Target, barrier-to-autointegration factor from Bdelloidea: MSSTTSQKFRDFTSEPLKDKQLNEVPGLGPKLASNLEQSGITKAYELLGIYLTLLKNKEYFELWIRDNAGANRHQAKQCADSIDAFCSQFL

Starting design, a nanobody (VHH) of 116 residues: EVQLVESGGGLVQAGGSLGLSCSASGLDGDFLISGWYRQAPGKQREFVARILSGGRINYADTVKGRFTISRDNAKNTVYLQMNSLKPEDTAVYYCSSWDPKSGTYWGQGTLVTVSS

The site was a mostly helical patch of the target. It combined a hydrophobic surface (I50, L54, Y60, L63, W64) with polar residues such as E46, T53, D67 and N68, and took in S39 and the adjoining loop residues G40 and I41. Residues are numbered sequentially along each chain, without an antibody numbering scheme. All structures and effects on binding described here came from prediction, and none from a laboratory experiment.

In the starting model, the binder's framework residues Y37 and F47 rested against target S39, with F47 also covering G40. From CDR2, R50 hydrogen-bonded to the backbone of target S39 and lay along I41, while L52 met I50 and T53. From CDR1, L32 contacted target L54, and I33 contacted I50 and W64. In CDR3, W98 lay against target L54, L63, W64 and D67 and hydrogen-bonded to D67, and P100 sat against Y60. Each mutant was made from, and compared with, the best design so far, called the working design.

Given L32Y in CDR1, the first mutant was expected to bind about as well as the starting design. The leucine had rested against target L54, whereas the tyrosine found no lasting partner. The neighbouring binder residue F31 instead picked up target L55 and Y60, so one hydrophobic contact may have compensated for another. L32 was retained.

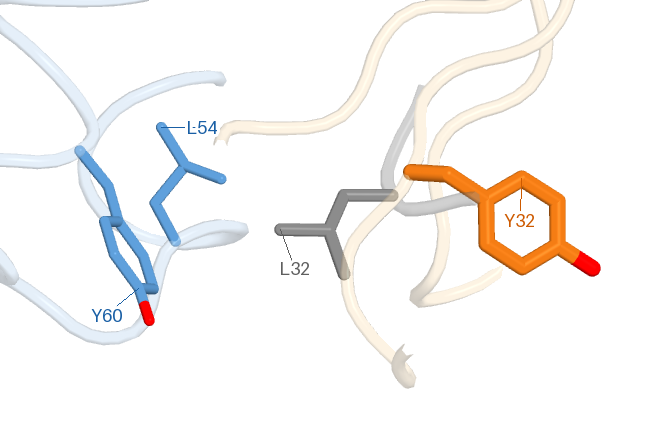
L32Y near target L54 and Y60, with the old side chain in gray, the new one in orange and target residues in blue. Dashes in these pictures mark polar contacts in a single prediction; the text follows the consensus of the predictions, so the two can differ.

The predicted effect of S53I, in CDR2, was essentially nil. Both serine and isoleucine only grazed target T53. A larger hydrophobic side chain generally helps when it can be buried, and this one apparently found little to cover. The working design kept S53.

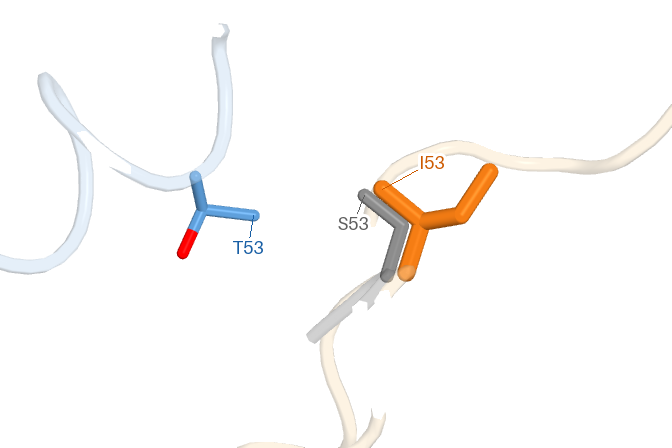
Binder replacement S53I beside target T53.

Carrying both I33M in CDR1 and P100Y in CDR3, the binder was predicted to be impaired. I33 had contacted target I50 and W64, and P100 had contacted Y60. The mutant could not be placed on the target with confidence, so its new contacts were unknown. Methionine is more flexible than isoleucine, and removing a proline loosens a loop, but either replacement or both could have been responsible. Neither was kept.

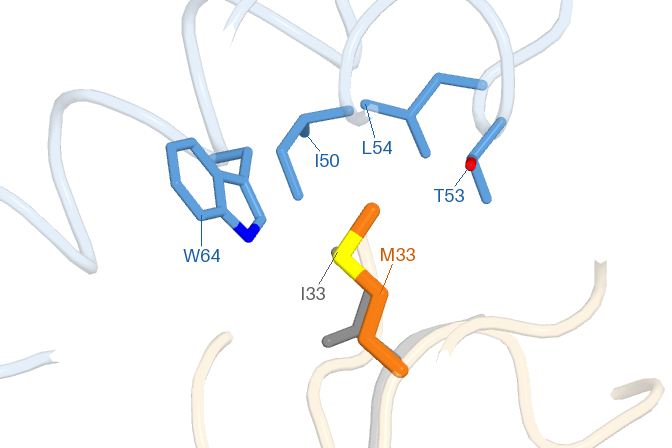
Binder replacement I33M with target I50, T53, L54 and W64.

With I33V alone, predicted binding went down sharply. Again no reliable binding arrangement emerged. Valine keeps the branching of isoleucine and is just one carbon smaller, which suggested that the fit against target I50 and W64 depended on the exact length and shape of this side chain. I33 stayed.

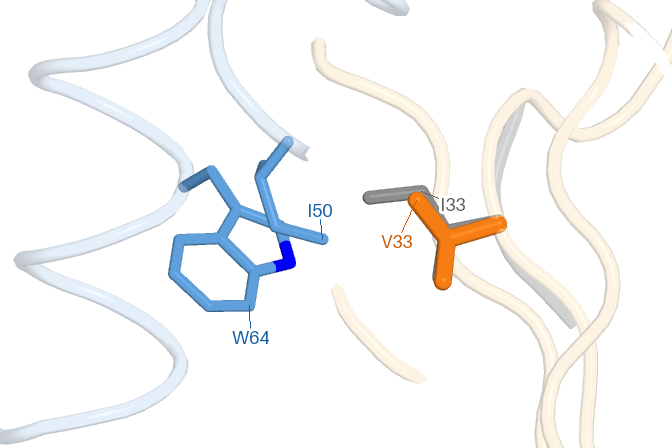
Binder replacement I33V with target I50 and W64.

In the N58S mutant, the modelled interaction was strengthened. The asparagine, in CDR2, had made no consistent contact with the target, and the serine only brushed E46. A smaller polar residue may have fitted more easily beside that glutamate, though so faint a contact did not really explain the gain. N58S entered the working design.

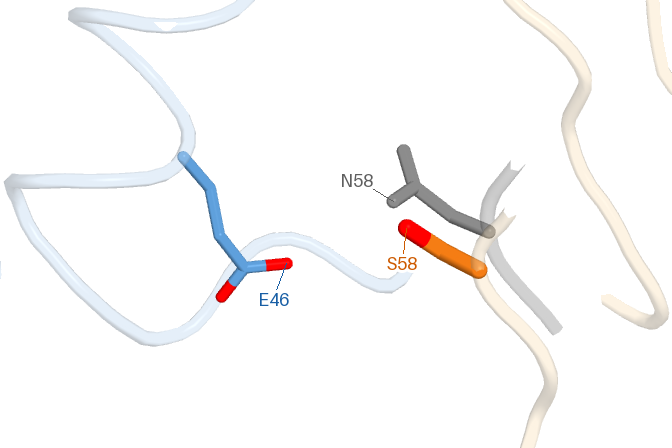
Binder replacement N58S near target E46.

All told, the T104N mutant was predicted to bind more strongly than the working design. The threonine, in CDR3, had been only marginally in contact with target D67 and N68, while the asparagine formed a hydrogen bond to N68. Its amide reaches farther than the threonine hydroxyl and can both donate and accept hydrogen bonds, which probably suited this polar part of the site. T104N was carried forward alongside N58S.

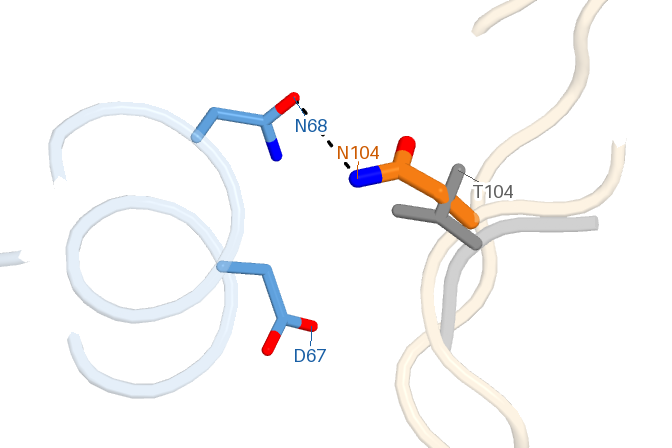
Binder replacement T104N with target D67 and N68.

Given G103L, next door in CDR3, the mutant was expected to fall far short of the working design. The glycine had only skimmed target D67, and the leucine pressed against it. Meanwhile binder N104 lost its hydrogen bond to N68, W98 lost its packing against D67, and Y37 lost its contact with S39. Leucine offers a carboxylate no hydrogen bond, and it seemed to have crowded the aspartate at the expense of better interactions. The replacement was dropped.

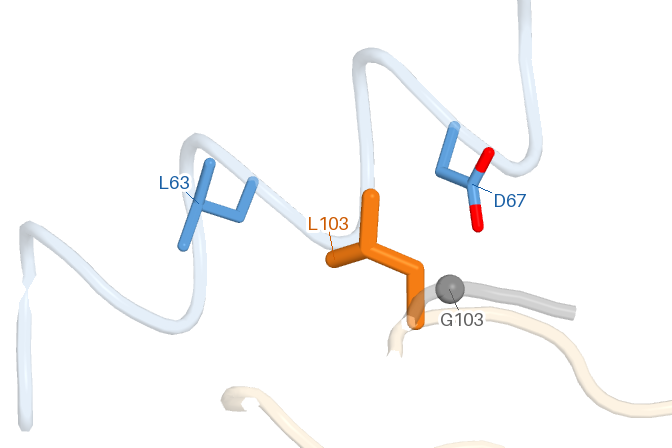
Binder replacement G103L with target L63 and D67.

The computed effect of L52F, in CDR2, was a large reduction in binding. In the working design the leucine lay against target I50, and the phenylalanine reached both I50 and T53. However, binder I33 lost its contact with I50 and binder R50 lost its contact with I41. The rigid ring probably fitted the space poorly and gained its extra reach by displacing its neighbours. L52 stayed.

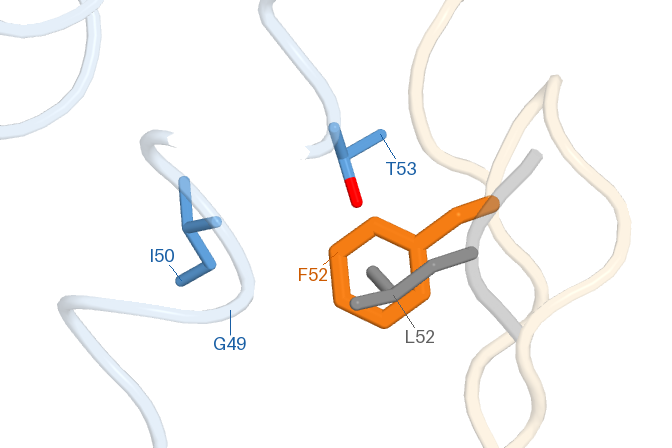
Binder replacement L52F with target G49, I50 and T53.

Carrying S53A, the binder was about unchanged in predicted binding. Alanine made the same glancing contact with target T53 as serine. Since neither removing the hydroxyl nor introducing isoleucine had mattered much, binder position 53 appeared to contribute little. The serine was left in place.

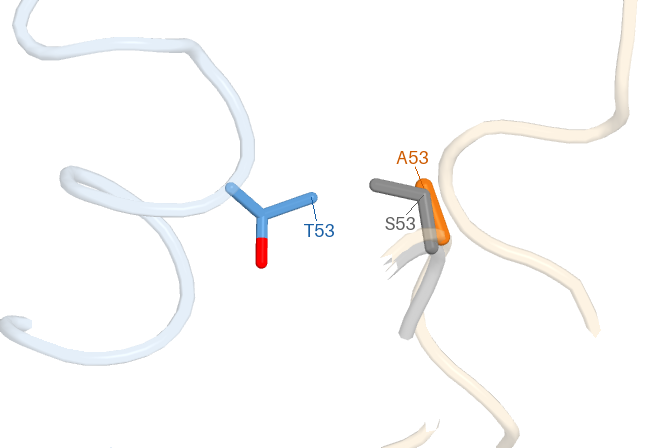
Binder replacement S53A beside target T53.

With R56Q, in CDR2, predicted binding stayed roughly where it was. The arginine had brushed target Y45, and the glutamine brushed G49 instead. Although the acidic target residue E46 lay nearby, the arginine had shown no salt bridge to it, which may be why its positive charge was dispensable. The working design was unchanged.

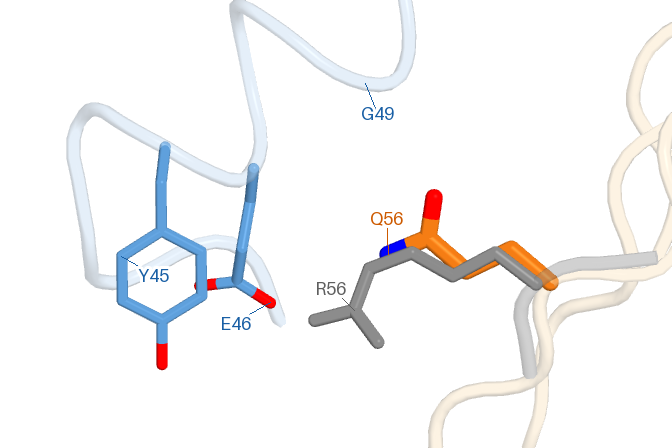
Binder replacement R56Q with target Y45, E46 and G49.

In the W98Y mutant, the modelled interaction was greatly weakened. This CDR3 tryptophan had spanned target L54, L63, W64 and D67 while hydrogen-bonding to D67. Tyrosine still met L54 and W64 and made a hydrogen bond to the W64 backbone, but it gave up L63 and D67, and binder Y37 lost its contact with S39. The smaller ring apparently could not match the way the indole covered the hydrophobic surface and served the aspartate at once. W98 was retained.

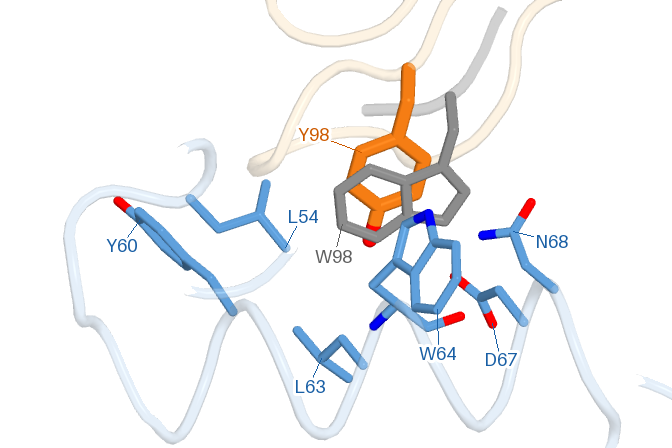
Binder replacement W98Y with target L54, Y60, L63, W64, D67 and N68.

All told, the L52S mutant was predicted to bind more weakly. The serine contacted target T53 in place of I50, and the surrounding contacts shifted: binder I33 moved from I50 to T53 and L54, L32 picked up Y60, and R50 lost I41. A small polar side chain is a poor cover for an isoleucine, and the new contacts evidently did not make up for those lost. As with phenylalanine, changing position 52 had disturbed binder I33 and R50. The leucine was kept.

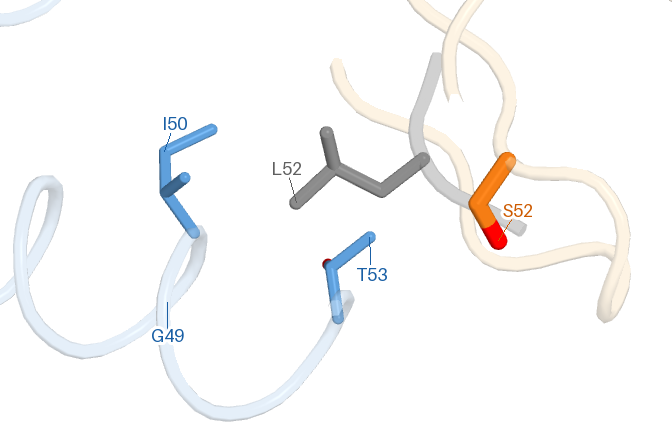
Binder replacement L52S with target G49, I50 and T53.

Given R56Y in CDR2 together with G103H in CDR3, the mutant was expected to surpass the working design. Y56 lightly touched target Y45 and E46, little more than the arginine had done. H103 both lay against target D67 and hydrogen-bonded to it, where glycine had hardly reached it. Unlike leucine, histidine can donate a hydrogen bond to a carboxylate, which could explain why this bulky residue was accommodated. The contacts pointed toward H103, but the replacements were made together and the gain could not be assigned to either. Both were carried forward.

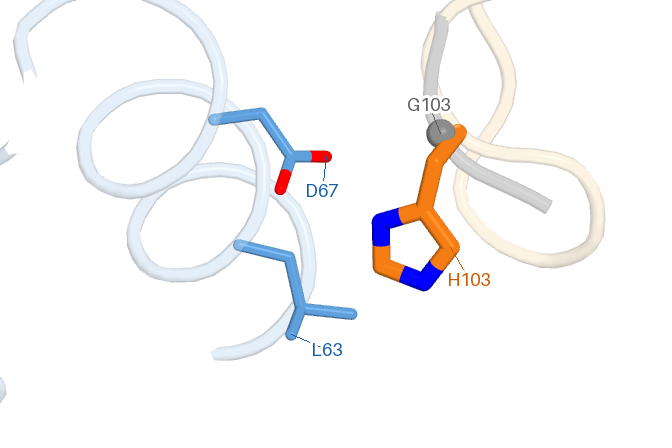
Binder replacement G103H with target L63 and D67.

The predicted effect of F31P, in CDR1, was to reduce binding. Neither phenylalanine nor proline held a steady contact with the target, and the only change noted was that binder I33 regained contact with W64, which had lapsed in the working design. The contacts therefore did not account for the loss. Proline restricts the backbone and may have altered the shape of the loop. F31 stayed.

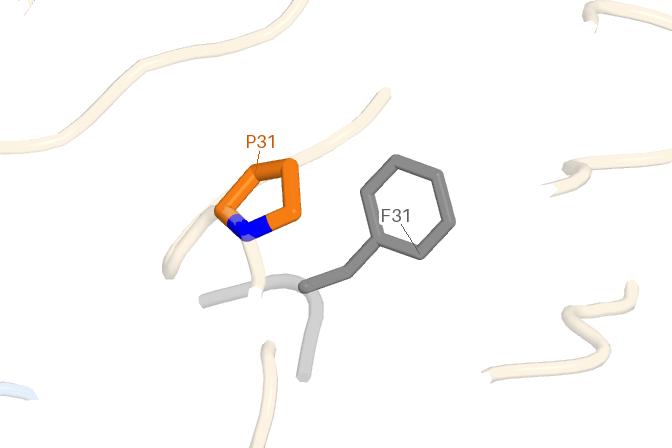
Binder replacement F31P, with no target residue close enough to be drawn.

Carrying L52I, the binder was predicted to be impaired. Leucine had sat firmly against target I50, whereas isoleucine only grazed G49, I50 and T53. The two are equal in size and similarly hydrophobic, but isoleucine branches closer to the backbone, so shape was the likely difference. The replacement was not kept.

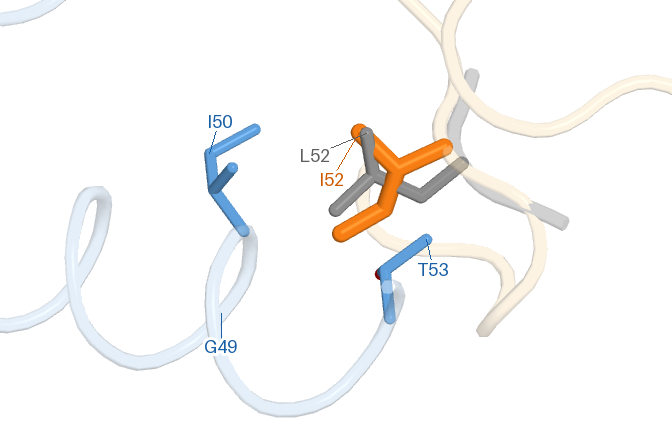
Binder replacement L52I with target G49, I50 and T53.

With L32I and L52I combined, predicted binding also went down. Binder L32 had by this stage only skimmed target T53, and I32 skimmed T53 and L54. I52 settled against T53 in place of I50, while binder I33 regained W64. Since L52I had been unfavourable alone, it could have accounted for the result, and L32I brought no evident rescue. Both leucines remained.

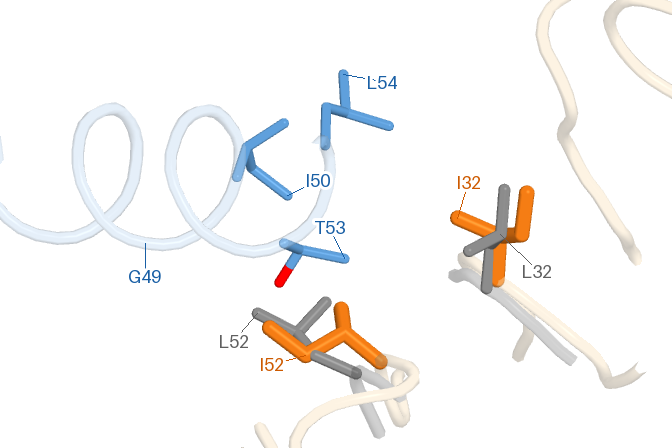
Binder replacements L52I and L32I with target G49, I50, T53 and L54.

In the Y56I mutant, the modelled interaction was essentially preserved. The tyrosine's light contacts with target Y45 and E46 disappeared, and isoleucine made no steady ones of its own. This agreed with R56Q in suggesting a tolerant position. It also hinted that H103 had supplied the earlier joint gain, although G103H was never tried alone. Y56 was retained.

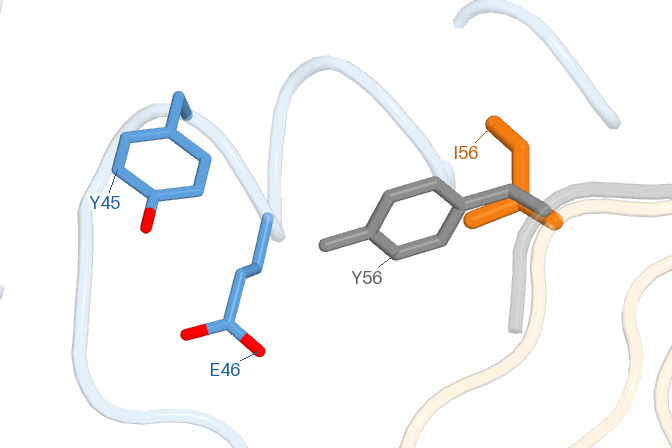
Binder replacement Y56I with target Y45 and E46.

The best design overall carried R56Y, N58S, G103H and T104N. It was predicted to bind far better than the starting design, and its interface was modelled with confidence.

Final sequence: EVQLVESGGGLVQAGGSLGLSCSASGLDGDFLISGWYRQAPGKQREFVARILSGGYISYADTVKGRFTISRDNAKNTVYLQMNSLKPEDTAVYYCSSWDPKSHNYWGQGTLVTVSS

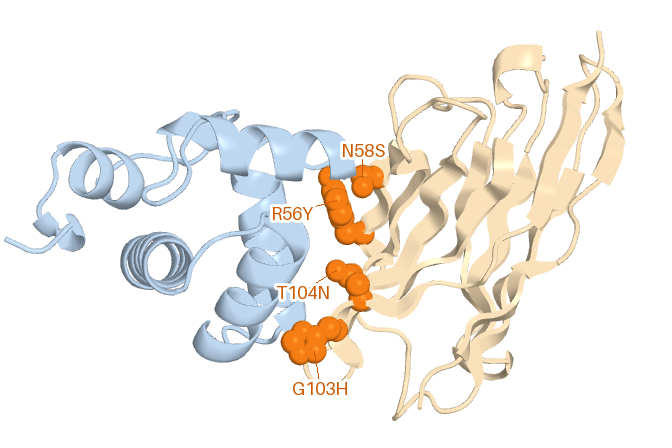
The whole final complex, with the target in pale blue, the binder in pale orange and the side chains that differ from the start as orange spheres.

For this target, the predictions favoured closely fitted hydrophobic residues flanked by hydrogen-bonding ones. The binder's W98 was central, supplying a broad ring for target L54, L63 and W64 and a hydrogen bond for D67. Target I50 was best served by isoleucine at binder position 33 and leucine at 52. Binder Y37, F47 and R50 held the target's S39 to I41 stretch and P100 met Y60, although none of these was varied on its own. Beside target D67 and N68, the favoured design offered polar partners, histidine at binder position 103 and asparagine at 104. Serine was preferred to asparagine at 58, for reasons that remained unclear.

Binder positions 53 and 56 tolerated the replacements tried, and 32 accepted tyrosine. The predictions argued against reducing W98 to tyrosine, placing leucine against target D67, introducing proline at binder position 31, or reshaping the side chains at 33 and 52, even conservatively. They also gave reason to distrust any added contact that came at the cost of its neighbours' existing ones.